# Side-chain recognition between a minibinder and YncA

The starting design was a 91-residue minibinder that laid three strands and its C-terminal loop against the N-acyltransferase YncA from Planctomycetota.

Starting design: HRKMTFDEAFEDLKRKVLKKLSKFPNVAAIYFFKDEEYKKIDVFVIAKDKKGLKQLSQIMSAIFDDDDDDDDDINFYYYVFDRNKKNLLKN

Target: MYKIKLAQPGHFLDVAALDRIAWPEEPDTYIPDGEHAWRLWCEYATVLISVESQPDQRERVTGALLMFPTNTSEIFLHKIMVHPDYRGKGIGSALMQQALQDAQDVVLLTVNPENTPAVKLYESFGFNVRTRVEGYYRPHEHRLIMEFQPTT

Computed backbone of the complex, before any changes:
């Protein structure tokens, strides 16, 4: 059983540990972020975590979602990740639903246009393609920018 | 020879950022991180308020867009935050 909550300052170490292991299917292309970045994100950004309660009342971080404002007052959803041993339990969907349900502004994300499963998943949450950007990070790295419009 | 080392690129970026931001009064803090294993450089800029967030984001974007060096080896990232806005979600 898991619950979704805002990260507390002390969670940054556990989230950074998750970041290092959350991408087993993309080990050569994913660049993890370390403890210093996650400390600042837990302080200045919006970080949702999924936690599993332990018998001794300890909490294990099983997933995380990071979002922060853009320079246009939109919200950039920068990372969403689930611990590899906890996949298939709906944690990623629960993180996403909580973020989108409570969002006060347009939410943006980027995704590889060839990652059809991810694009379809984001569409199922109500994201639509805003634009395609050629050479977003590197000359051969193309990205879709997708947007979610909040209902209020 | 003409290609900067990772440490030289890091120091050069610090110099460029500090020079551009030195004239902007709405900066609360600037953090620079490097990770040589991943050839990654991160810059975090903390603005004093929402007005600073917009202006600093534009300045940072211009710094990274003006880089004509084609150094595919180094992964540069920047982030700009409002010191006072910590949660983007409804309660």
């Amino acid at each position: 059983m898991y619950k979704i909550k805002l990260a507390q300052p002390g969670h940054f170490l556990d989230v950074a540990a998750l970041d290092r292991i959350a991408w087993p299917e993309e080990p050569d292309t994913y660049i993890p972020d370390g403890e210093h970045a996650w400390r600042l994100w837990c302080e200045y950004a919006t970080v949702l975590i999924s936690v599993e309660s332990q018998p001794d009342q300890r909490e294990r971080v099983t997933g995380a979602l990071l979002m922060f404002p853009t320079n246009t007052s939109e919200i950039f959803l920068h990372k969403i990740m689930v611990h590899p041993d906890y996949r298939g339990k709906g944690i990623g969907s629960a993180l996403m639903q909580q973020a989108l349900q409570d969002a006060q502004d347009v939410v943006l994300l980027t995704v590889n246009p060839e990652n059809t499963p991810a694009v379809k998943l984001y569409e199922s949450f109500g994201f639509n393609v805003r634009t395609r950007v050629e050479g977003y990070y590197r000359p051969h790295e193309h990205r879709l920018i997708m947007e979610f419009q909040p209902t209020t | 020879h003409r290609k900067m080392t990772f440490d030289e690129a890091f120091e050069d970026l610090k110099r460029k950022v500090l020079k551009k931001l030195s004239k902007f009064p709405n900066v609360a803090a600037i953090y620079f991180f490097k990770d040589e294993e991943y050839k990654k450089i991160d810059v975090f800029v903390i603005a004093k308020d929402k007005k600073g967030l917009k202006q600093l984001s534009q300045i940072m974007s211009a710094i990274f867009d003006d880089d004509d060096d084609d150094d595919d080896d180094i992964n540069f990232y920047y982030y700009v935050f409002d010191r006072n806005k910590k949660n983007l979600l409804k309660n």

The strands covered a target helix bearing Leu40, Trp41 and Tyr44, while the loop reached the target's Met67 and Asp102. All structures and binding outcomes here were predicted by computer, and none was measured experimentally. Each variant was built on, and compared with, the best design up to that point, called the reference. Substitutions always refer to the binder.

## Around the target's Ile31 to Asp33

The first variant, p.Tyr38Pro, replaced a loop tyrosine that rested on the target's Ile31 and Pro32. Computed binding went down. Proline kept Ile31 but lost Pro32, and more distant contacts with the target's His78 and Thr46 lapsed. Aromatic rings stack well on proline, so the loss of that pairing may have mattered.

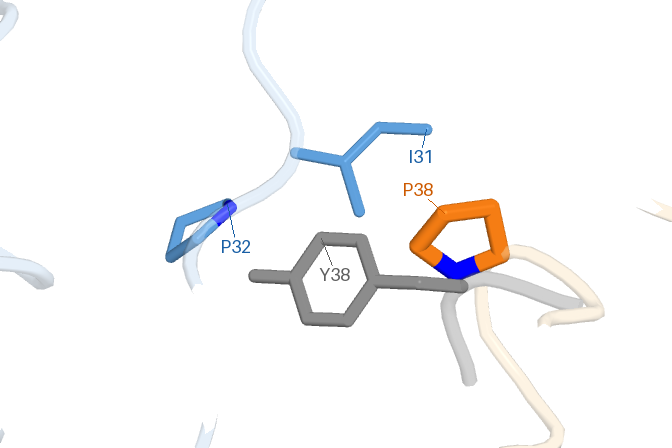
The site of p.Tyr38Pro beside target Ile31 and Pro32, with the old side chain gray, the new one orange and target residues blue. Throughout, dashed lines are the polar contacts of just the one model drawn; the text counts only contacts that most of the models share.

Next, p.Lys40Arg, p.Ser57His and p.Tyr79Ser came together. On the second strand, Lys40 had touched the target's Ile31, hydrogen-bonded to its Pro32 backbone and formed a salt bridge with its Asp33. Helical Ser57 had met the target's Asn71, and Tyr79, on the third strand, its Trp41, Phe68 and His78. Computed binding went down sharply. Arg40 retained only the salt bridge, His57 stayed on Asn71, and Ser79 merely grazed Trp41. Removing a ring from that aromatic cluster was a plausible cause, though it was not tested alone.

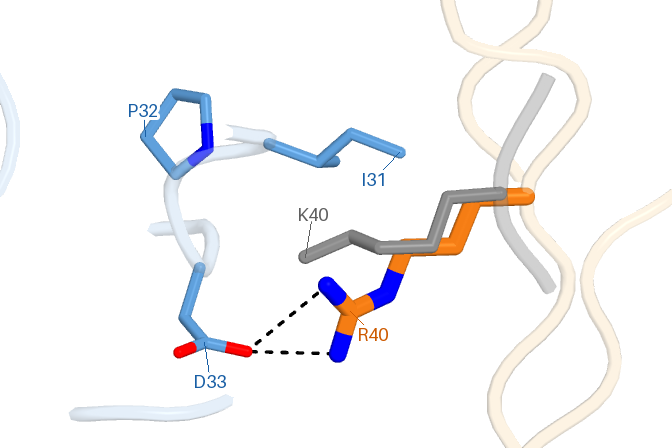
The p.Lys40Arg substitution with target Ile31, Pro32 and Asp33.

## The target helix and the binder's terminal loop

Another variant combined p.Phe33Met, p.Leu53Ile and p.Leu89Glu. Phe33, on the first strand, had lain against the target's His36 and Leu40, and helical Leu53 had brushed its Thr70. Leu89, in the terminal loop, had nestled among the target's Thr46, Leu48, Met67, Ala99 and Asp102. Computed binding went down. Met33 kept the old partners and added Ala37, but neither Ile53 nor Glu89 held a lasting contact. A carboxylate probably suited this largely nonpolar pocket poorly, especially beside an aspartate.

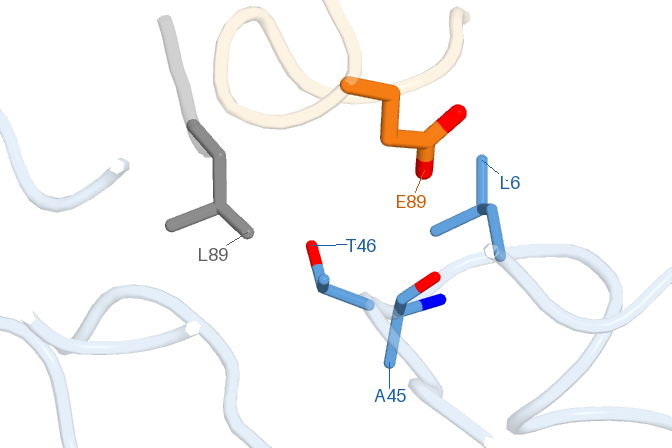
The p.Leu89Glu substitution near target Leu6, Ala45 and Thr46, with the old binder laid onto the new pose.

With p.Phe33His alone, a smaller, more polar ring replaced the one on the target's His36 and Leu40. Computed binding held about level. Histidine kept only His36, which suggested that this position's contact with Leu40 was dispensable.

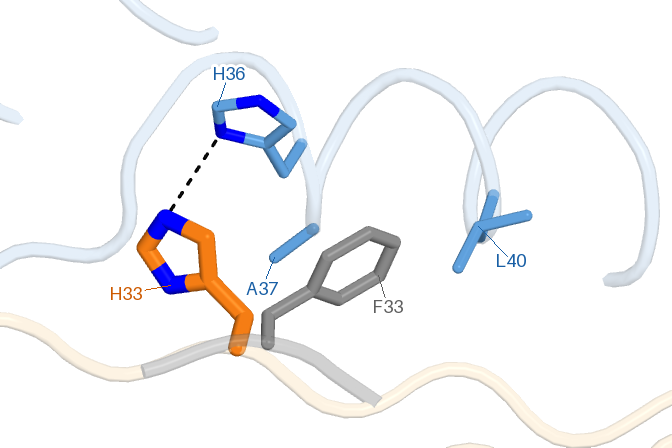
The p.Phe33His substitution with target His36, Ala37 and Leu40.

## The strands and their flanking loops

The substitutions p.Asn75Gln, p.Tyr79Arg and p.Leu88Ile were then joined. Asn75, on the third strand, had touched the target's Ile31 and hydrogen-bonded to its Arg138, while Tyr79 sat in the aromatic cluster. Loop residue Leu88 had contacted the target's Thr46, Met67, Phe68, Pro69 and Ile75, with a backbone hydrogen bond to Thr46. For this variant, computed binding went down. Gln75 lost Arg138, Arg79 lost His78, and Ile88 kept its packing but bonded to the target's Gln104 backbone instead of Thr46. The longer amide and the flexible arginine may both have fitted less closely.

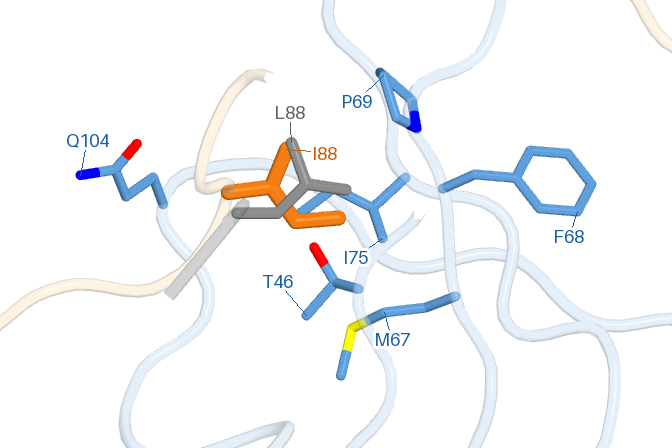
The p.Leu88Ile substitution among target Thr46, Met67, Phe68, Pro69, Ile75 and Gln104.

The next variant carried p.Phe44Lys, p.Asn75His and p.Lys90Ile. Phe44, on the second strand, had covered the target's Ala37, Leu40 and Trp41, and Asn75 had bonded to its Arg138. Lys90, in the terminal loop, had lain against the target's Asp102 and Gln104, pairing backbones with the former. Computed binding went down steeply, and the complex could not be modelled reliably enough to read new contacts. Burying a charge on the hydrophobic helix face was one possible explanation.

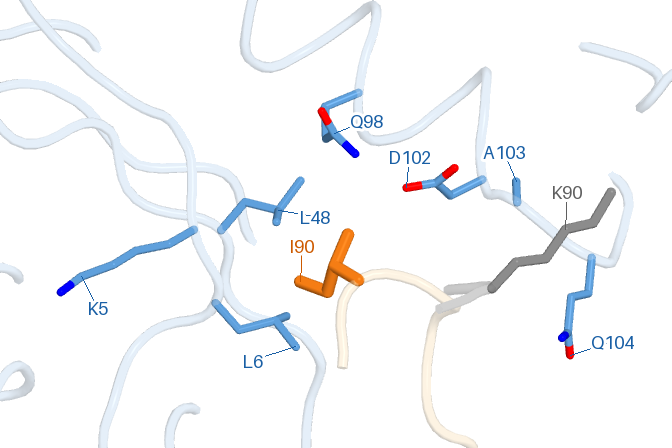
The p.Lys90Ile substitution near target Asp102, Ala103 and Gln104, with the variant laid onto the earlier design's pose.

In the terminal loop, p.Lys85Arg altered a residue that only skimmed the target's Tyr44. Computed binding was essentially unchanged. Arginine settled against that ring, but the added contact apparently contributed little.

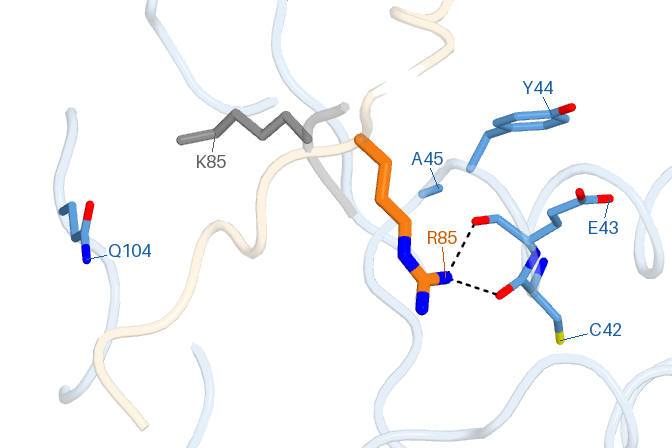
The p.Lys85Arg substitution beside target Glu43, Tyr44 and Ala45.

## Opposite the target's Asp33

On its own, p.Lys40His replaced the lysine that engaged the target's Ile31, Pro32 backbone and Asp33. Computed binding went down. Histidine, shorter and mostly neutral, retained just the Ile31 contact, so the lost polar bonds were the likely cost.

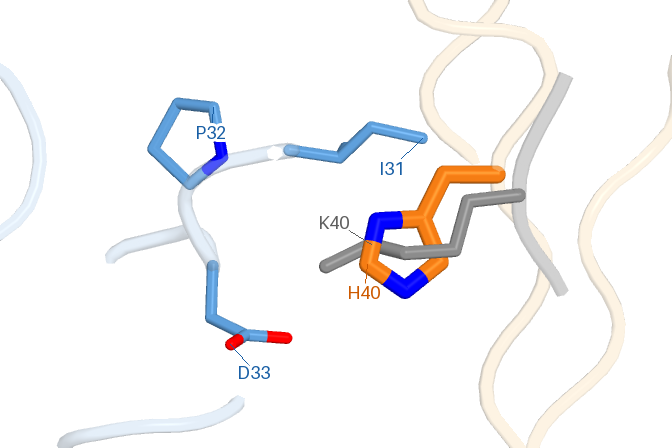
The p.Lys40His substitution with target Ile31, Pro32 and Asp33.

The same lysine was exchanged in p.Lys40Met for an uncharged chain of similar shape. Here too, computed binding went down. Methionine reached the target's Ile31 but made neither polar bond, and the binder's Leu88 lost its hydrogen bond to target Thr46. Lysine's ammonium group seemed to matter, perhaps also by offsetting repulsion between the binder's Asp42 and the target's Asp33.

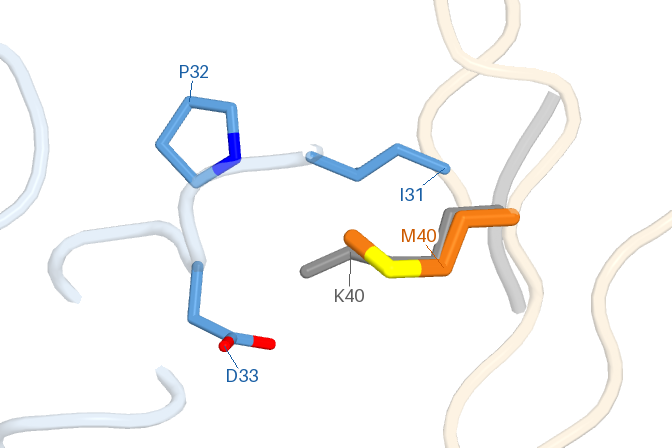
The p.Lys40Met substitution with target Ile31, Pro32 and Asp33.

## The rim and the pocket at the target's Leu48

One variant grouped p.Gln58Arg, p.Arg83His and p.Lys85Ile. Helical Gln58 had been at the fringe of the target's Asn71, and loop residues Arg83 and Lys85 at the fringe of its Tyr44. Computed binding went down by a wide margin. The replacements touched the same partners just as lightly, so the contacts offered no explanation.

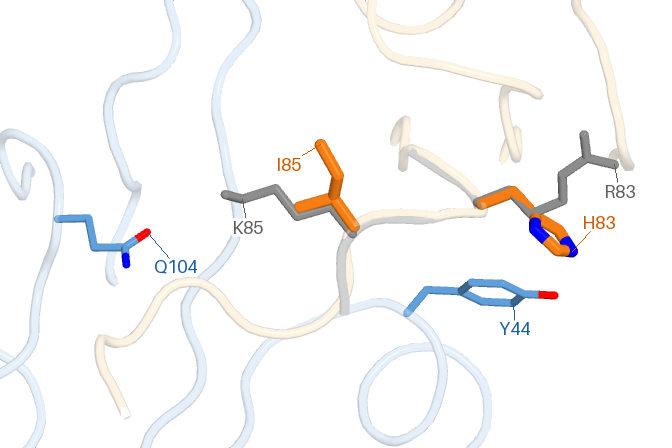
The p.Lys85Ile and p.Arg83His substitutions near target Tyr44 and Gln104.

The single substitution p.Leu89Val shortened the side chain lodged among the target's Thr46, Leu48, Met67, Ala99 and Asp102. Computed binding went up, and this variant became the reference. Valine kept Leu48 and Asp102, gave up the others and gained the target's Leu6. It preserved the nonpolar character the pocket appeared to favor, but the contacts did not show why it surpassed leucine.

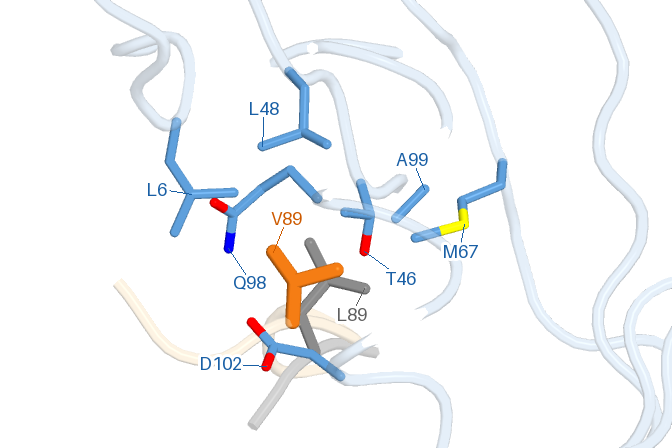
The p.Leu89Val substitution in the pocket around target Leu6, Leu48, Met67 and Asp102.

To this reference were added p.Tyr38Arg, p.Lys86Arg and p.Leu88Ile, all in loops. Tyr38 had rested on the target's Ile31 and Pro32, Lys86 had grazed its Thr46, and Leu88 had occupied the patch around its Phe68 and Pro69. Computed binding went down markedly. Arg38 lost Pro32, Arg86 made only glancing contacts, and Ile88 lost Pro69 and the hydrogen bond to Thr46. The binder's Val89 also traded the target's Leu6 and Leu48 for Met67. Isoleucine's branching near the backbone may have shifted the loop, although the causes could not be separated.

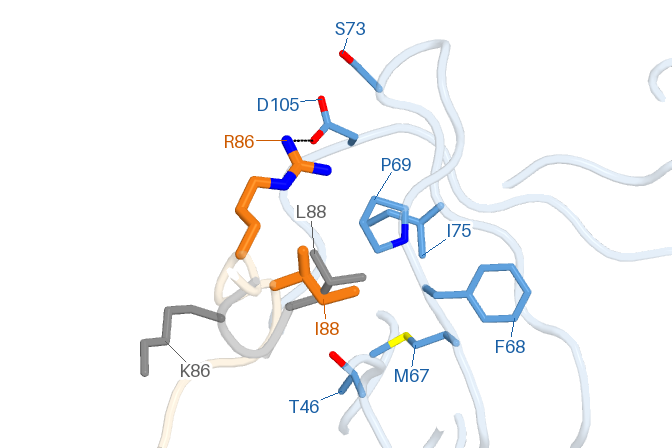
The p.Leu88Ile and p.Lys86Arg substitutions near target Thr46, Phe68, Pro69 and Asp105.

Then came p.Asp68Arg, p.Phe81Leu and p.Val89Phe. Asp68, in the second helix, had no stable partner on the target. Phe81, on the third strand, had contacted the target's Trp41, Tyr44, Ala45 and Phe68, and Val89 its Leu6, Leu48 and Asp102. Computed binding went up, and all these substitutions passed into the new reference.

Arg68 hydrogen-bonded to the target's Gly135 backbone, while Leu81 kept only Tyr44 and Phe68. Phe89 filled the pocket of Thr46, Leu48, Met67, Ala99 and Asp102. The backbone of binder residues 87 to 89 now bonded to the target's Gln104, Leu88 left its Thr46, and Lys86 formed a salt bridge with its Asp105. The reseated loop and the new arginine bond could both have helped, but no single substitution could be credited.

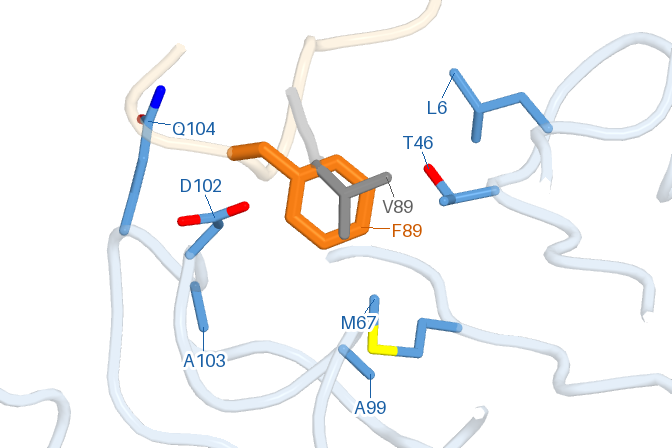
The p.Val89Phe substitution among target Thr46, Met67, Ala99, Asp102 and Gln104.

## The target's Trp41 face and its surroundings

The following variant held p.Phe44Glu, p.Tyr79Phe and p.Phe89Tyr. Phe44 had covered the target's Ala37, Leu40 and Trp41. Tyr79 by now hydrogen-bonded to the target's His78 within the aromatic cluster, and Phe89 filled the pocket. Computed binding went down substantially. Glu44 hydrogen-bonded to Trp41 but lost Ala37, and Phe79 kept its packing without the His78 bond. Tyr89 gained the target's Leu6 but lost Ala99 and Gln104, and the salt bridge to its Asp105 vanished. A new hydrogen bond probably could not repay the cost of stripping water from glutamate, though the moved hydroxyl groups may also have counted.

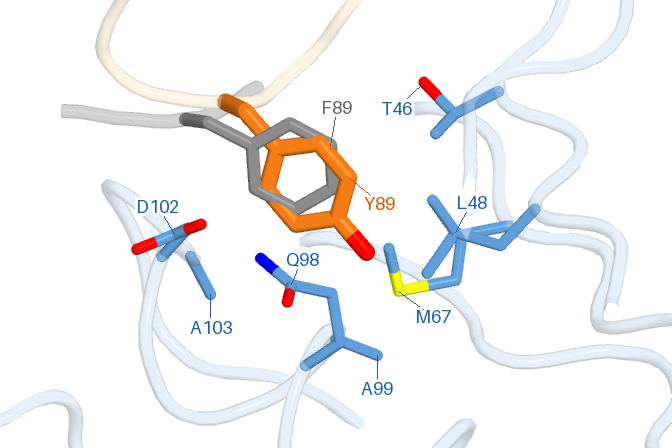
The p.Phe89Tyr substitution among target Thr46, Leu48, Met67, Ala99 and Asp102.

The substitution p.Asp73Glu lengthened a loop residue with no consistent target contact. Computed binding stayed much the same. Glutamate also found no partner, as was reasonable for a conservative change outside the interface.

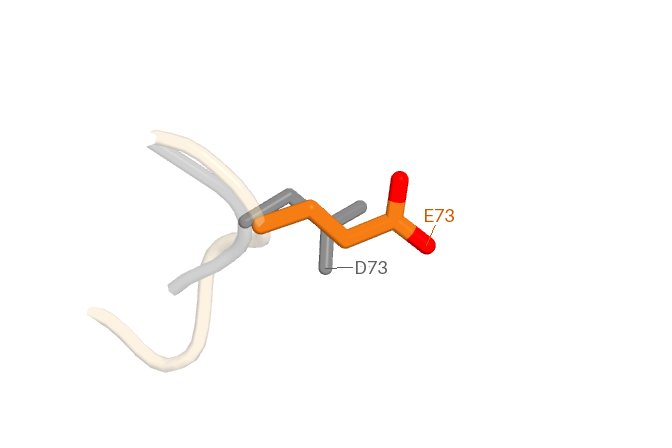
The p.Asp73Glu substitution, with no target residue close enough to be drawn.

On the strands, p.Phe44Gln, p.Ile46Val and p.Tyr77Leu were combined. Phe44 had covered the target helix, Ile46 had touched the target's Tyr44, and Tyr77 had leaned on its Tyr137 while hydrogen-bonding to its Arg138. Computed binding went down heavily. Gln44 bonded to Trp41 and lost Ala37, Val46 stayed on Tyr44, and Leu77 lost both partners. Even a neutral polar group seemed a poor replacement for Phe44, but the removal of Tyr77 may have contributed as much.

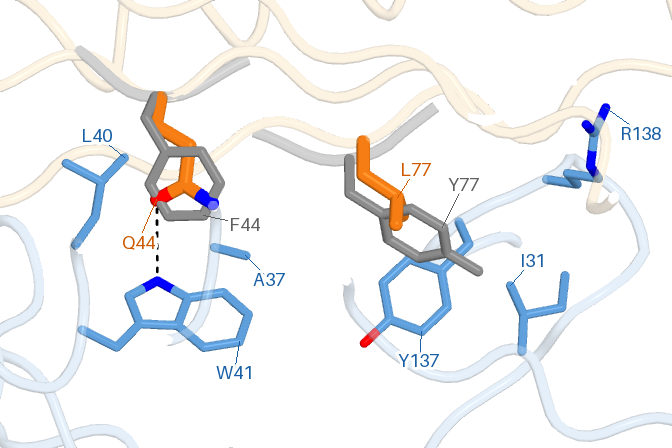
The p.Phe44Gln and p.Tyr77Leu substitutions with target Ala37, Leu40, Trp41, Tyr137 and Arg138.

A further variant brought p.Phe44Trp, p.Leu53Val and p.Leu81Phe. Phe44 had lain on the target's Ala37, Leu40 and Trp41, Leu53 now rested on its Pro69, and Leu81 met its Tyr44 and Phe68. Computed binding went down. Trp44 kept the same partners and Phe81 regained Trp41 and Ala45, but Val53 fell short of Pro69 and the binder's Tyr79 parted from the target's His78. The larger rings may have crowded the aromatic cluster.

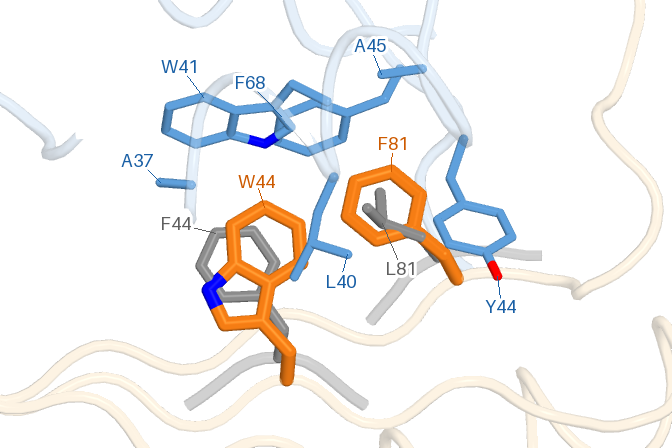
The p.Leu81Phe and p.Phe44Trp substitutions with target Ala37, Leu40, Trp41, Tyr44, Ala45 and Phe68.

## The whole interface

The best design overall differed from the start by p.Asp68Arg, p.Phe81Leu and p.Leu89Phe, the last reached by way of valine. Its computed binding was higher than the starting design's, and its interface was predicted with confidence.

Final design: HRKMTFDEAFEDLKRKVLKKLSKFPNVAAIYFFKDEEYKKIDVFVIAKDKKGLKQLSQIMSAIFDDDRDDDDDINFYYYVLDRNKKNLFKN

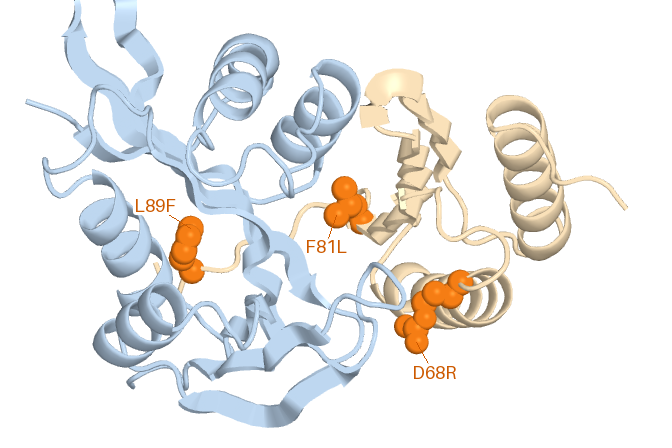
The final complex, with the target pale blue, the binder pale orange and the side chains that differ from the start as orange spheres.

The predictions favored an aromatic core on the binder, with Phe44 over the target's Leu40 and Trp41 and Tyr79 against its Trp41, Phe68 and His78. In the terminal loop they favored Leu88 on the target's Phe68 and Pro69, and a nonpolar residue at 89, valine or phenylalanine, in the Leu48 pocket. Binder Arg68, Leu81 and Phe89 were supported only as a set, and the evidence for Phe44, Tyr79 and Leu88 also came from combined substitutions.

At the edge, single substitutions supported the binder's Tyr38 on the target's Pro32 and its Lys40 opposite the target's Asp33. Binder Asn75 and Tyr77, both bonded to the target's Arg138, also appeared worth keeping, while positions 33, 73 and 85 tolerated mild changes. The predictions argued against polar or charged side chains at binder position 44, an acid at 89, and the loss of Tyr79's ring or Lys40's polar bonds.